Designing a nanobody against a macroglobulin domain-containing protein

The starting design is a 126-residue nanobody that sits against the strands and adjoining loops of its target, a macroglobulin domain-containing protein from Dethiobacter alkaliphilus. All structures and outcomes here are computed by a model, and real binding may differ.

Target: MQQPIKLSANTNQSSYAAMEAVTVTIYARRNGDPAPSEQISLAVFRPTGTRTYRTKVHTDKNGICHTVFHLDARDITGSYSVEARASDGSLALTSFLVI

Starting design: EVQLQASGGGLVQAGGSLRLSCAASGRTVSDYNVAWFRQAPGKEREFVTAIEGGDDGASYTDSVKGRFTISRDNAKNTVYLEMNSLKPEDTAVYYCATSGSEKDFPIHLAEFYKYWGQGTQVTVSS

Numbering is sequential along each chain. In the nanobody's CDR3, D104 forms a salt bridge with target R51, P106 rests against target F45, G49 and S81, and F112 covers target T48 and G49. The binder's I107 and H108 hydrogen-bond to target E83. In a second patch, binder F47 and S59 meet target L91, and binder Y60 pairs its backbone with target G89 and L91. Binder D62 and K65 form salt bridges with target K6 and D88, respectively.

Every mutation is in the binder, and each variant is built from and compared with the working design, the best so far.

1. Does F112->W confer improved predicted recognition of the target? No, recognition worsens greatly. The CDR3 phenylalanine lies against the target's T48 and G49, whereas the tryptophan variant cannot be placed reliably. The larger ring may not fit so close to the loop backbone.

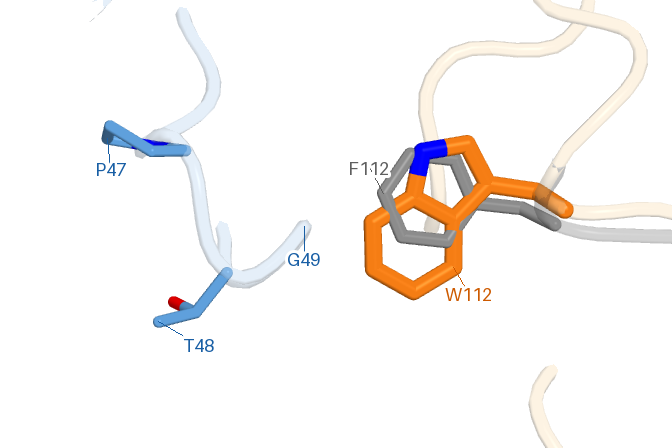
F112->W beside target P47, T48 and G49, with the old side chain gray, the new one orange and target residues blue. The close-ups each come from a single predicted structure, whose polar contacts are dashed; the text counts only contacts that most of the models share.

2. Which better describes the D104->W + H108->L variant in the model: a stronger binder than the working design, or a weaker one? A far weaker one, with no dependable binding position. Tryptophan cannot reproduce the salt bridge to target R51, nor leucine the side-chain hydrogen bond to target E83. Either loss could matter.

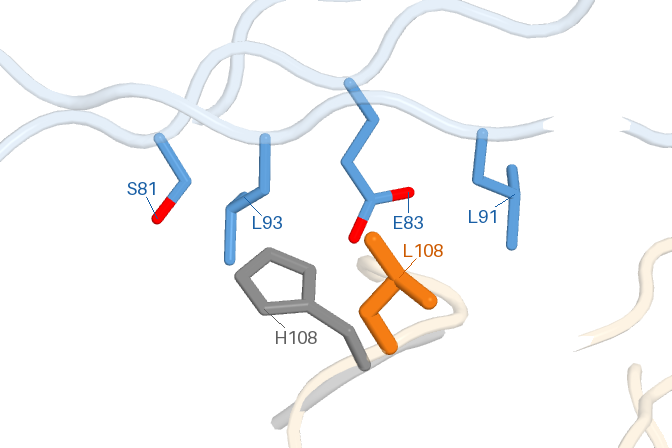
H108->L near target S81, E83, L91 and L93.

3. Is D31->T + E111->Y likely to strengthen binding? Yes, a gain is predicted, and both mutations enter the working design. Neither position, in CDR1 and CDR3 respectively, holds a steady target contact before or after. Two negative charges disappear, but the contacts do not explain the gain.

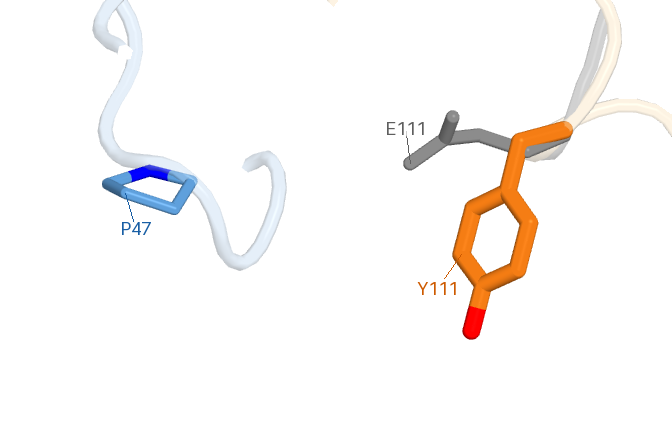
E111->Y with target P47.

4. Is S59->L + I107->D expected to be affinity-enhancing or affinity-reducing? Strongly reducing, and the model finds no convincing arrangement. S59 in CDR2 normally touches target L91, while I107 bonds to target E83 through its backbone. Aspartate could be repelled by that glutamate, though leucine may also crowd its site.

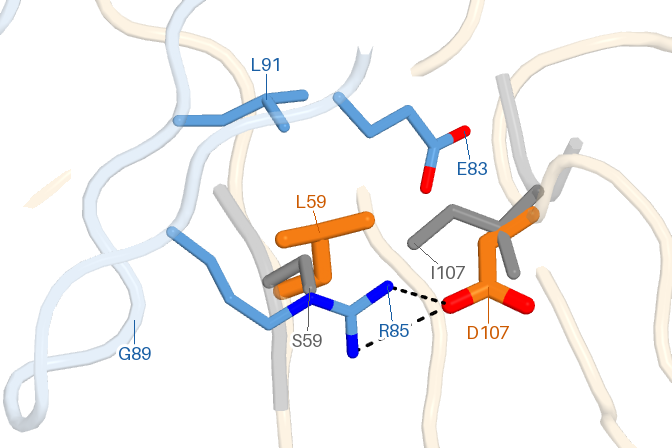
S59->L + I107->D among target E83, R85, G89 and L91.

5. How is the predicted outcome of D104->S + F112->Y best characterised? As severely impaired binding. Serine reduces the salt bridge with target R51 to a hydrogen bond. Tyrosine gains a hydrogen bond to the backbone of target G49 but loses contact with T48. The new bonds apparently do not make up for what is lost.

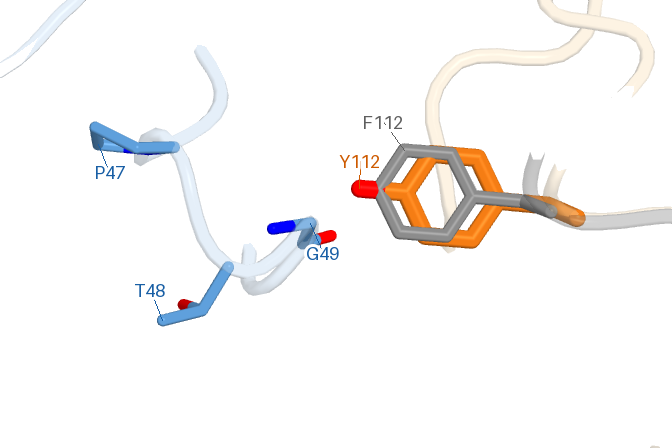
F112->Y beside target P47, T48 and G49.

6. Does predicted binding survive Y111->K intact? Yes, and it improves, so K111 joins the working design. Tyrosine has no steady partner here, and lysine only grazes target P47. Positive charge may suit this edge of the interface, but so faint a contact explains little.

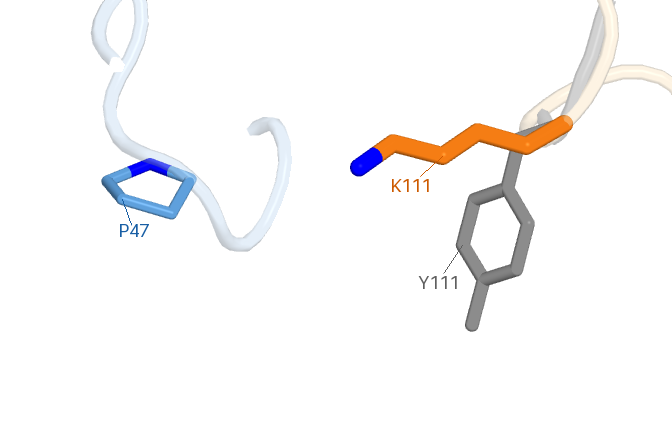
Y111->K with target P47.

7. Does D104->E + P106->T improve recognition in the model? No, recognition worsens. Glutamate forms salt bridges with target R51 and R54 but loses the aspartate's contact with F45. Threonine keeps proline's contacts with target F45 and G49, adding hydrogen bonds to G49 and E83. Binder F105 now reaches target G49 and T50, while binder H108 loses its backbone bond to target E83. The loop seems to shift, at a cost that outweighs the new bonds.

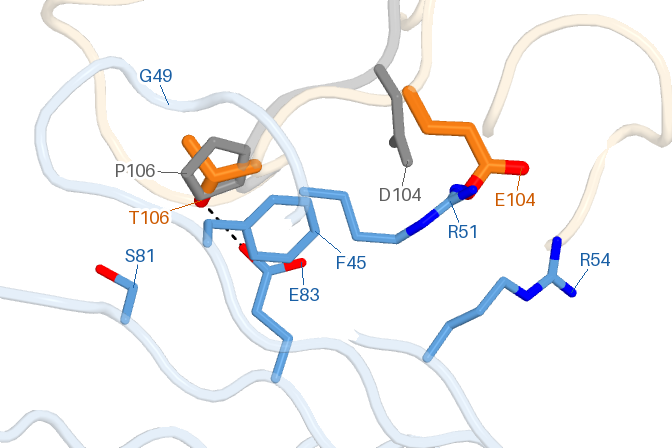
D104->E + P106->T among target F45, G49, R51, R54, S81 and E83.

8. Is the P106->A variant predicted to be a stronger binder or a weaker one? A much weaker one. Alanine still touches target F45 but leaves G49, which binder F105 now meets, and binder D104 slips from target F45 toward R51. Proline's ring probably both fills this spot and holds CDR3 in shape.

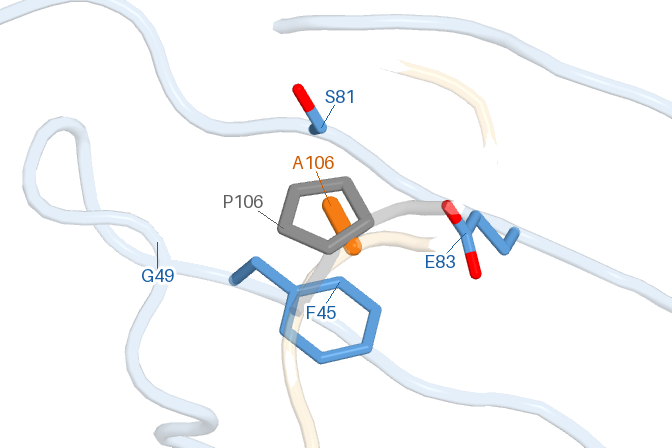
P106->A near target F45, G49, S81 and E83.

9. Is S59->T likely to strengthen binding? No, it is predicted to weaken it greatly. Serine lies against target L91, whereas threonine meets R85 instead. One added methyl group appears enough to disturb the fit beside the target's strands.

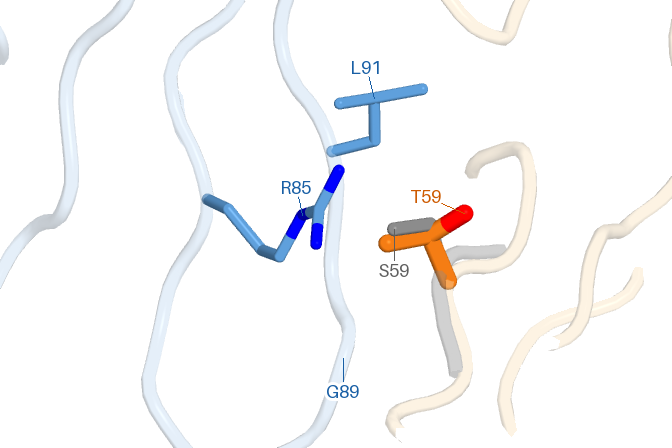
S59->T near target R85, G89 and L91.

10. Is I107->K + L109->G expected to raise or lower affinity? To lower it sharply, leaving the binding position uncertain. I107 supplies a backbone bond to target E83, and L109 only brushes target S81. Lysine might seem a good partner for E83, but losing two hydrophobic side chains and adding a flexible glycine may unsettle CDR3.

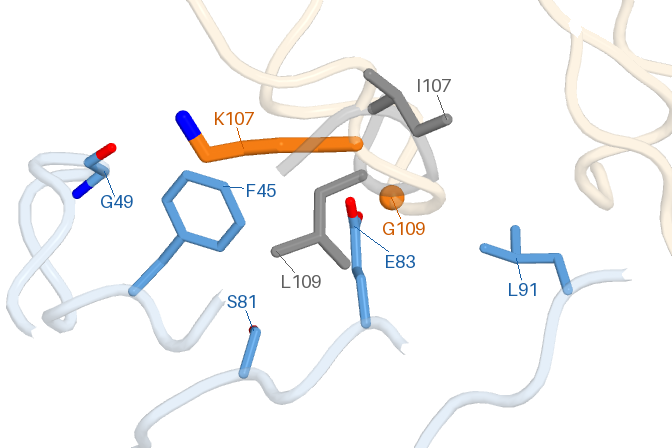
I107->K + L109->G, laid onto the earlier design's pose, with target F45, G49, S81, E83 and L91.

11. What binding outcome is predicted for S59->V + D104->Y? Greatly impaired binding. Valine keeps the contact with target L91 and adds R85. Tyrosine gives up the contact with target F45 and the R51 salt bridge, merely skimming G49 and R51. The lost charge pair and the branched residue at 59 are both plausible causes.

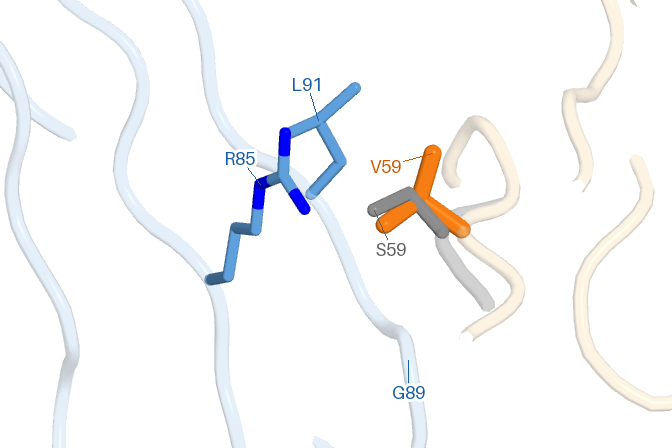
S59->V near target R85, G89 and L91.

12. Does modelled binding survive D104->Y + H108->L intact? No, it weakens greatly. Tyrosine leans on target R51 without a salt bridge. Leucine keeps the backbone bond to target E83 and adds contact with L91, but lacks histidine's side-chain bond. Binder Y60 also loses its backbone bond to target L91, suggesting that the disturbance reaches the second patch.

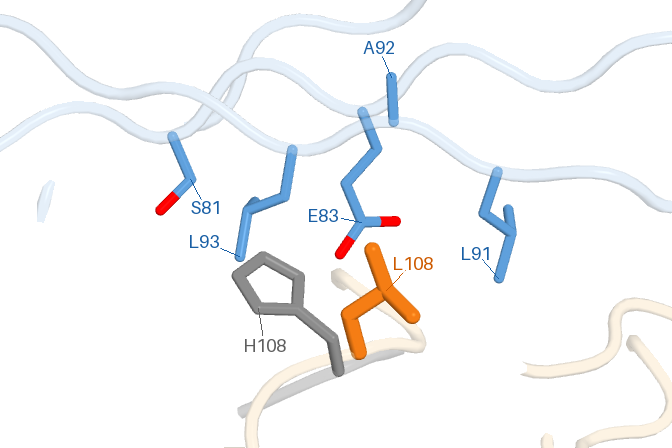
H108->L among target S81, E83, L91, A92 and L93.

13. Does P106->Y + I107->V confer better predicted recognition? No, recognition is far worse, and no reliable complex emerges. Valine could in principle keep the backbone bond to target E83. A bulky tyrosine in proline's place against target F45 and G49 is the likelier cause, though this pair cannot settle it.

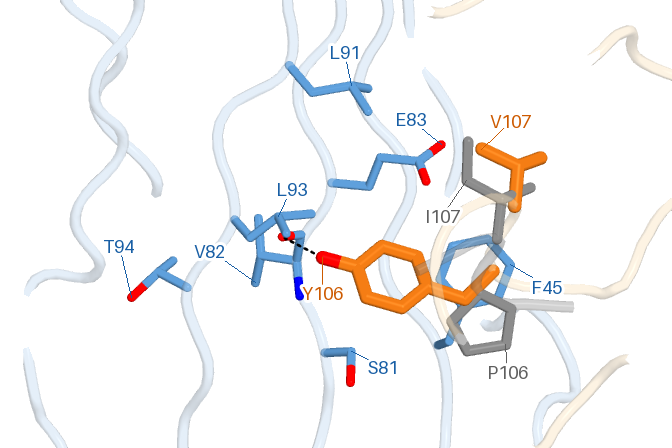
P106->Y + I107->V near target F45, S81, E83, L91 and L93.

14. Does the model make the P106->L variant a stronger binder or a weaker one? A far weaker one, which it cannot position with confidence. Leucine is nonpolar like proline, so the site at target F45 and G49 seems to need proline's shape or rigidity as well.

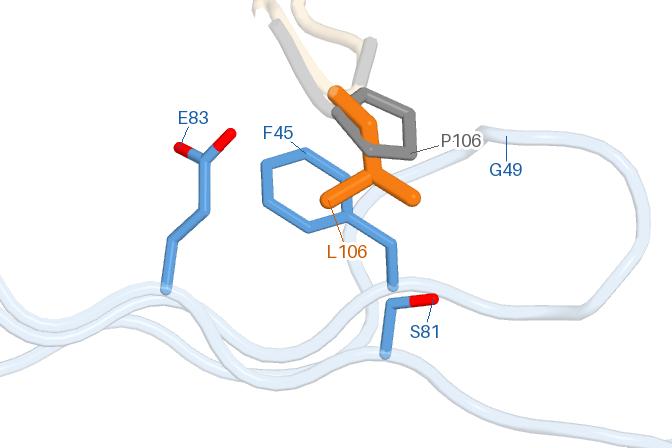
P106->L near target F45, G49, S81 and E83.

15. Is A58->K + P106->L likely to strengthen binding? No, a large loss is predicted, with the placement again unresolved. A58 in CDR2 lightly touches target R85 and G89, so lysine could meet a like charge. Losing proline's fit at target F45 and G49 is already very costly, however, which hides any effect of lysine.

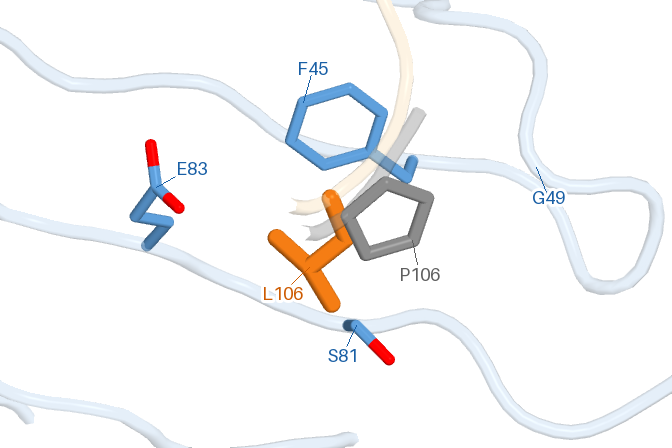
P106->L with target F45, G49, S81 and E83.

16. Is E52->Y + P106->M expected to enhance or reduce affinity? To reduce it greatly, with no settled complex. E52 in CDR2 makes only a glancing contact with target R85. Flexible methionine is probably a poor substitute for proline against target F45 and G49, although tyrosine may contribute.

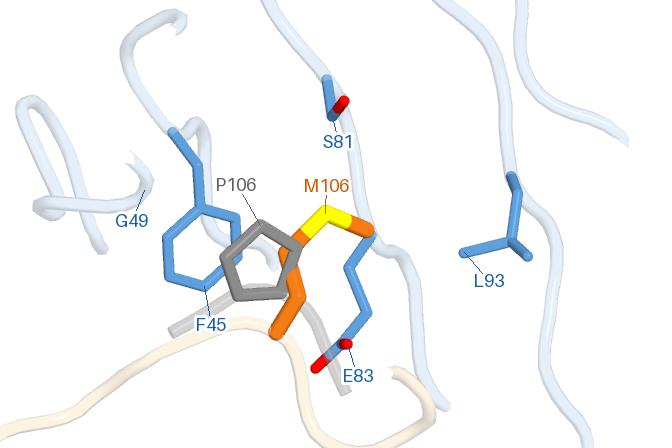
P106->M near target F45, G49, S81, E83 and L93.

17. How is the computed outcome of S59->H best described? As impaired binding. Like threonine, histidine trades the contact with target L91 for one with R85. Its penalty is smaller despite its greater size, so bulk alone does not explain the preference for serine.

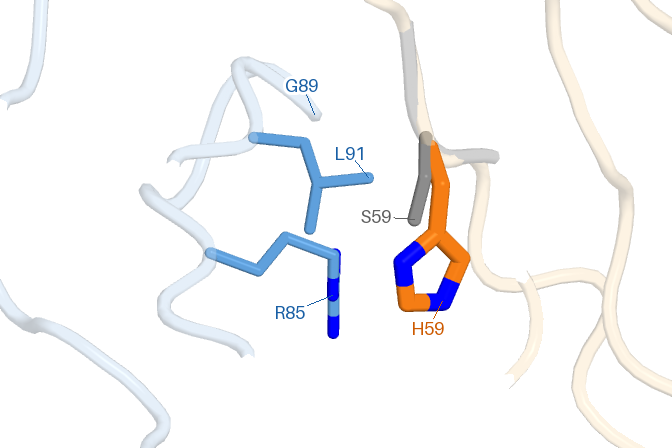
S59->H near target R85, G89 and L91.

18. Does predicted binding come through P106->N intact? No, it weakens severely, and the nanobody has no well-defined position. Polar asparagine offers neither a nonpolar ring for target F45 and G49 nor proline's restraint on the backbone.

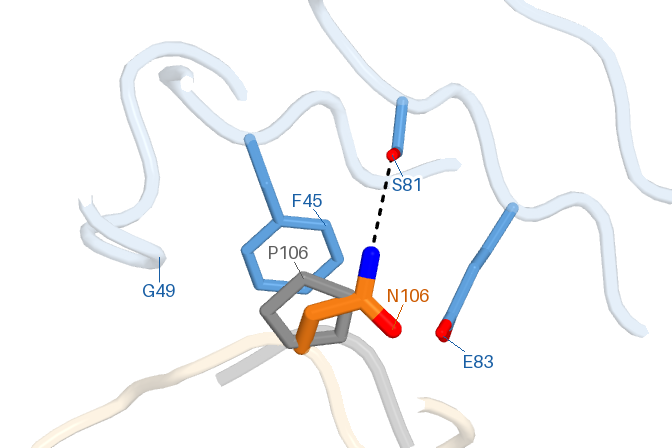
P106->N near target F45, G49, S81 and E83.

19. Does A58->G + D104->E confer improved recognition in the model? Yes, recognition improves, and both mutations are kept. Where alanine only brushes target R85 and G89, glycine makes a backbone hydrogen bond to R85, perhaps because it can approach more closely. The longer glutamate retains the contact with target F45 and the R51 salt bridge, and also lies along R51. Neither mutation is tested alone, so the credit cannot be divided.

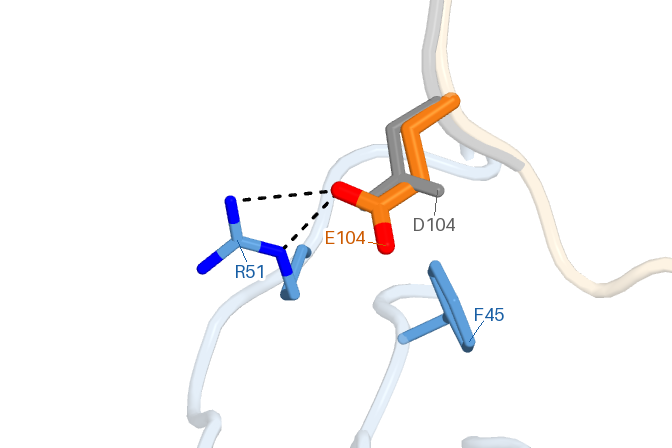
D104->E with target F45 and R51.

This last variant is the best overall. It carries D31->T + A58->G + D104->E + E111->K, has a confidently modelled interface, and is predicted to bind far better than the starting design.

Final design: EVQLQASGGGLVQAGGSLRLSCAASGRTVSTYNVAWFRQAPGKEREFVTAIEGGDDGGSYTDSVKGRFTISRDNAKNTVYLEMNSLKPEDTAVYYCATSGSEKEFPIHLAKFYKYWGQGTQVTVSS

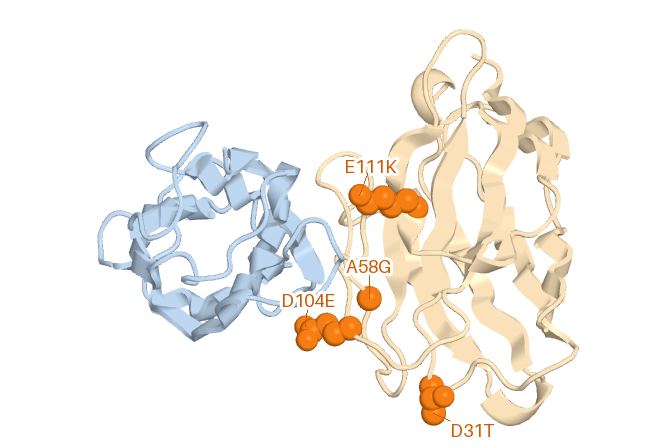
The final complex, with the target pale blue, the binder pale orange and side chains that differ from the start as orange spheres.

Against this target, the predictions favor a CDR3 with proline at 106 against target F45 and G49, an acidic residue at 104 for target R51, and phenylalanine at 112 over the target's T48 and G49. They also favor keeping I107 and H108 at target E83, though these are changed only alongside other mutations. In CDR2, small residues suit target R85 and L91: serine at 59, which also hydrogen-bonds to R85 in the final design, and glycine at 58, paired with E104. The framework's F47, Y60, D62 and K65 complete the interface but are never varied. At the edge, position 111 prefers lysine to tyrosine. The changes to avoid are replacing P106, enlarging S59 or F112, and removing the negative charge at 104, even when the substitute adds contacts of its own.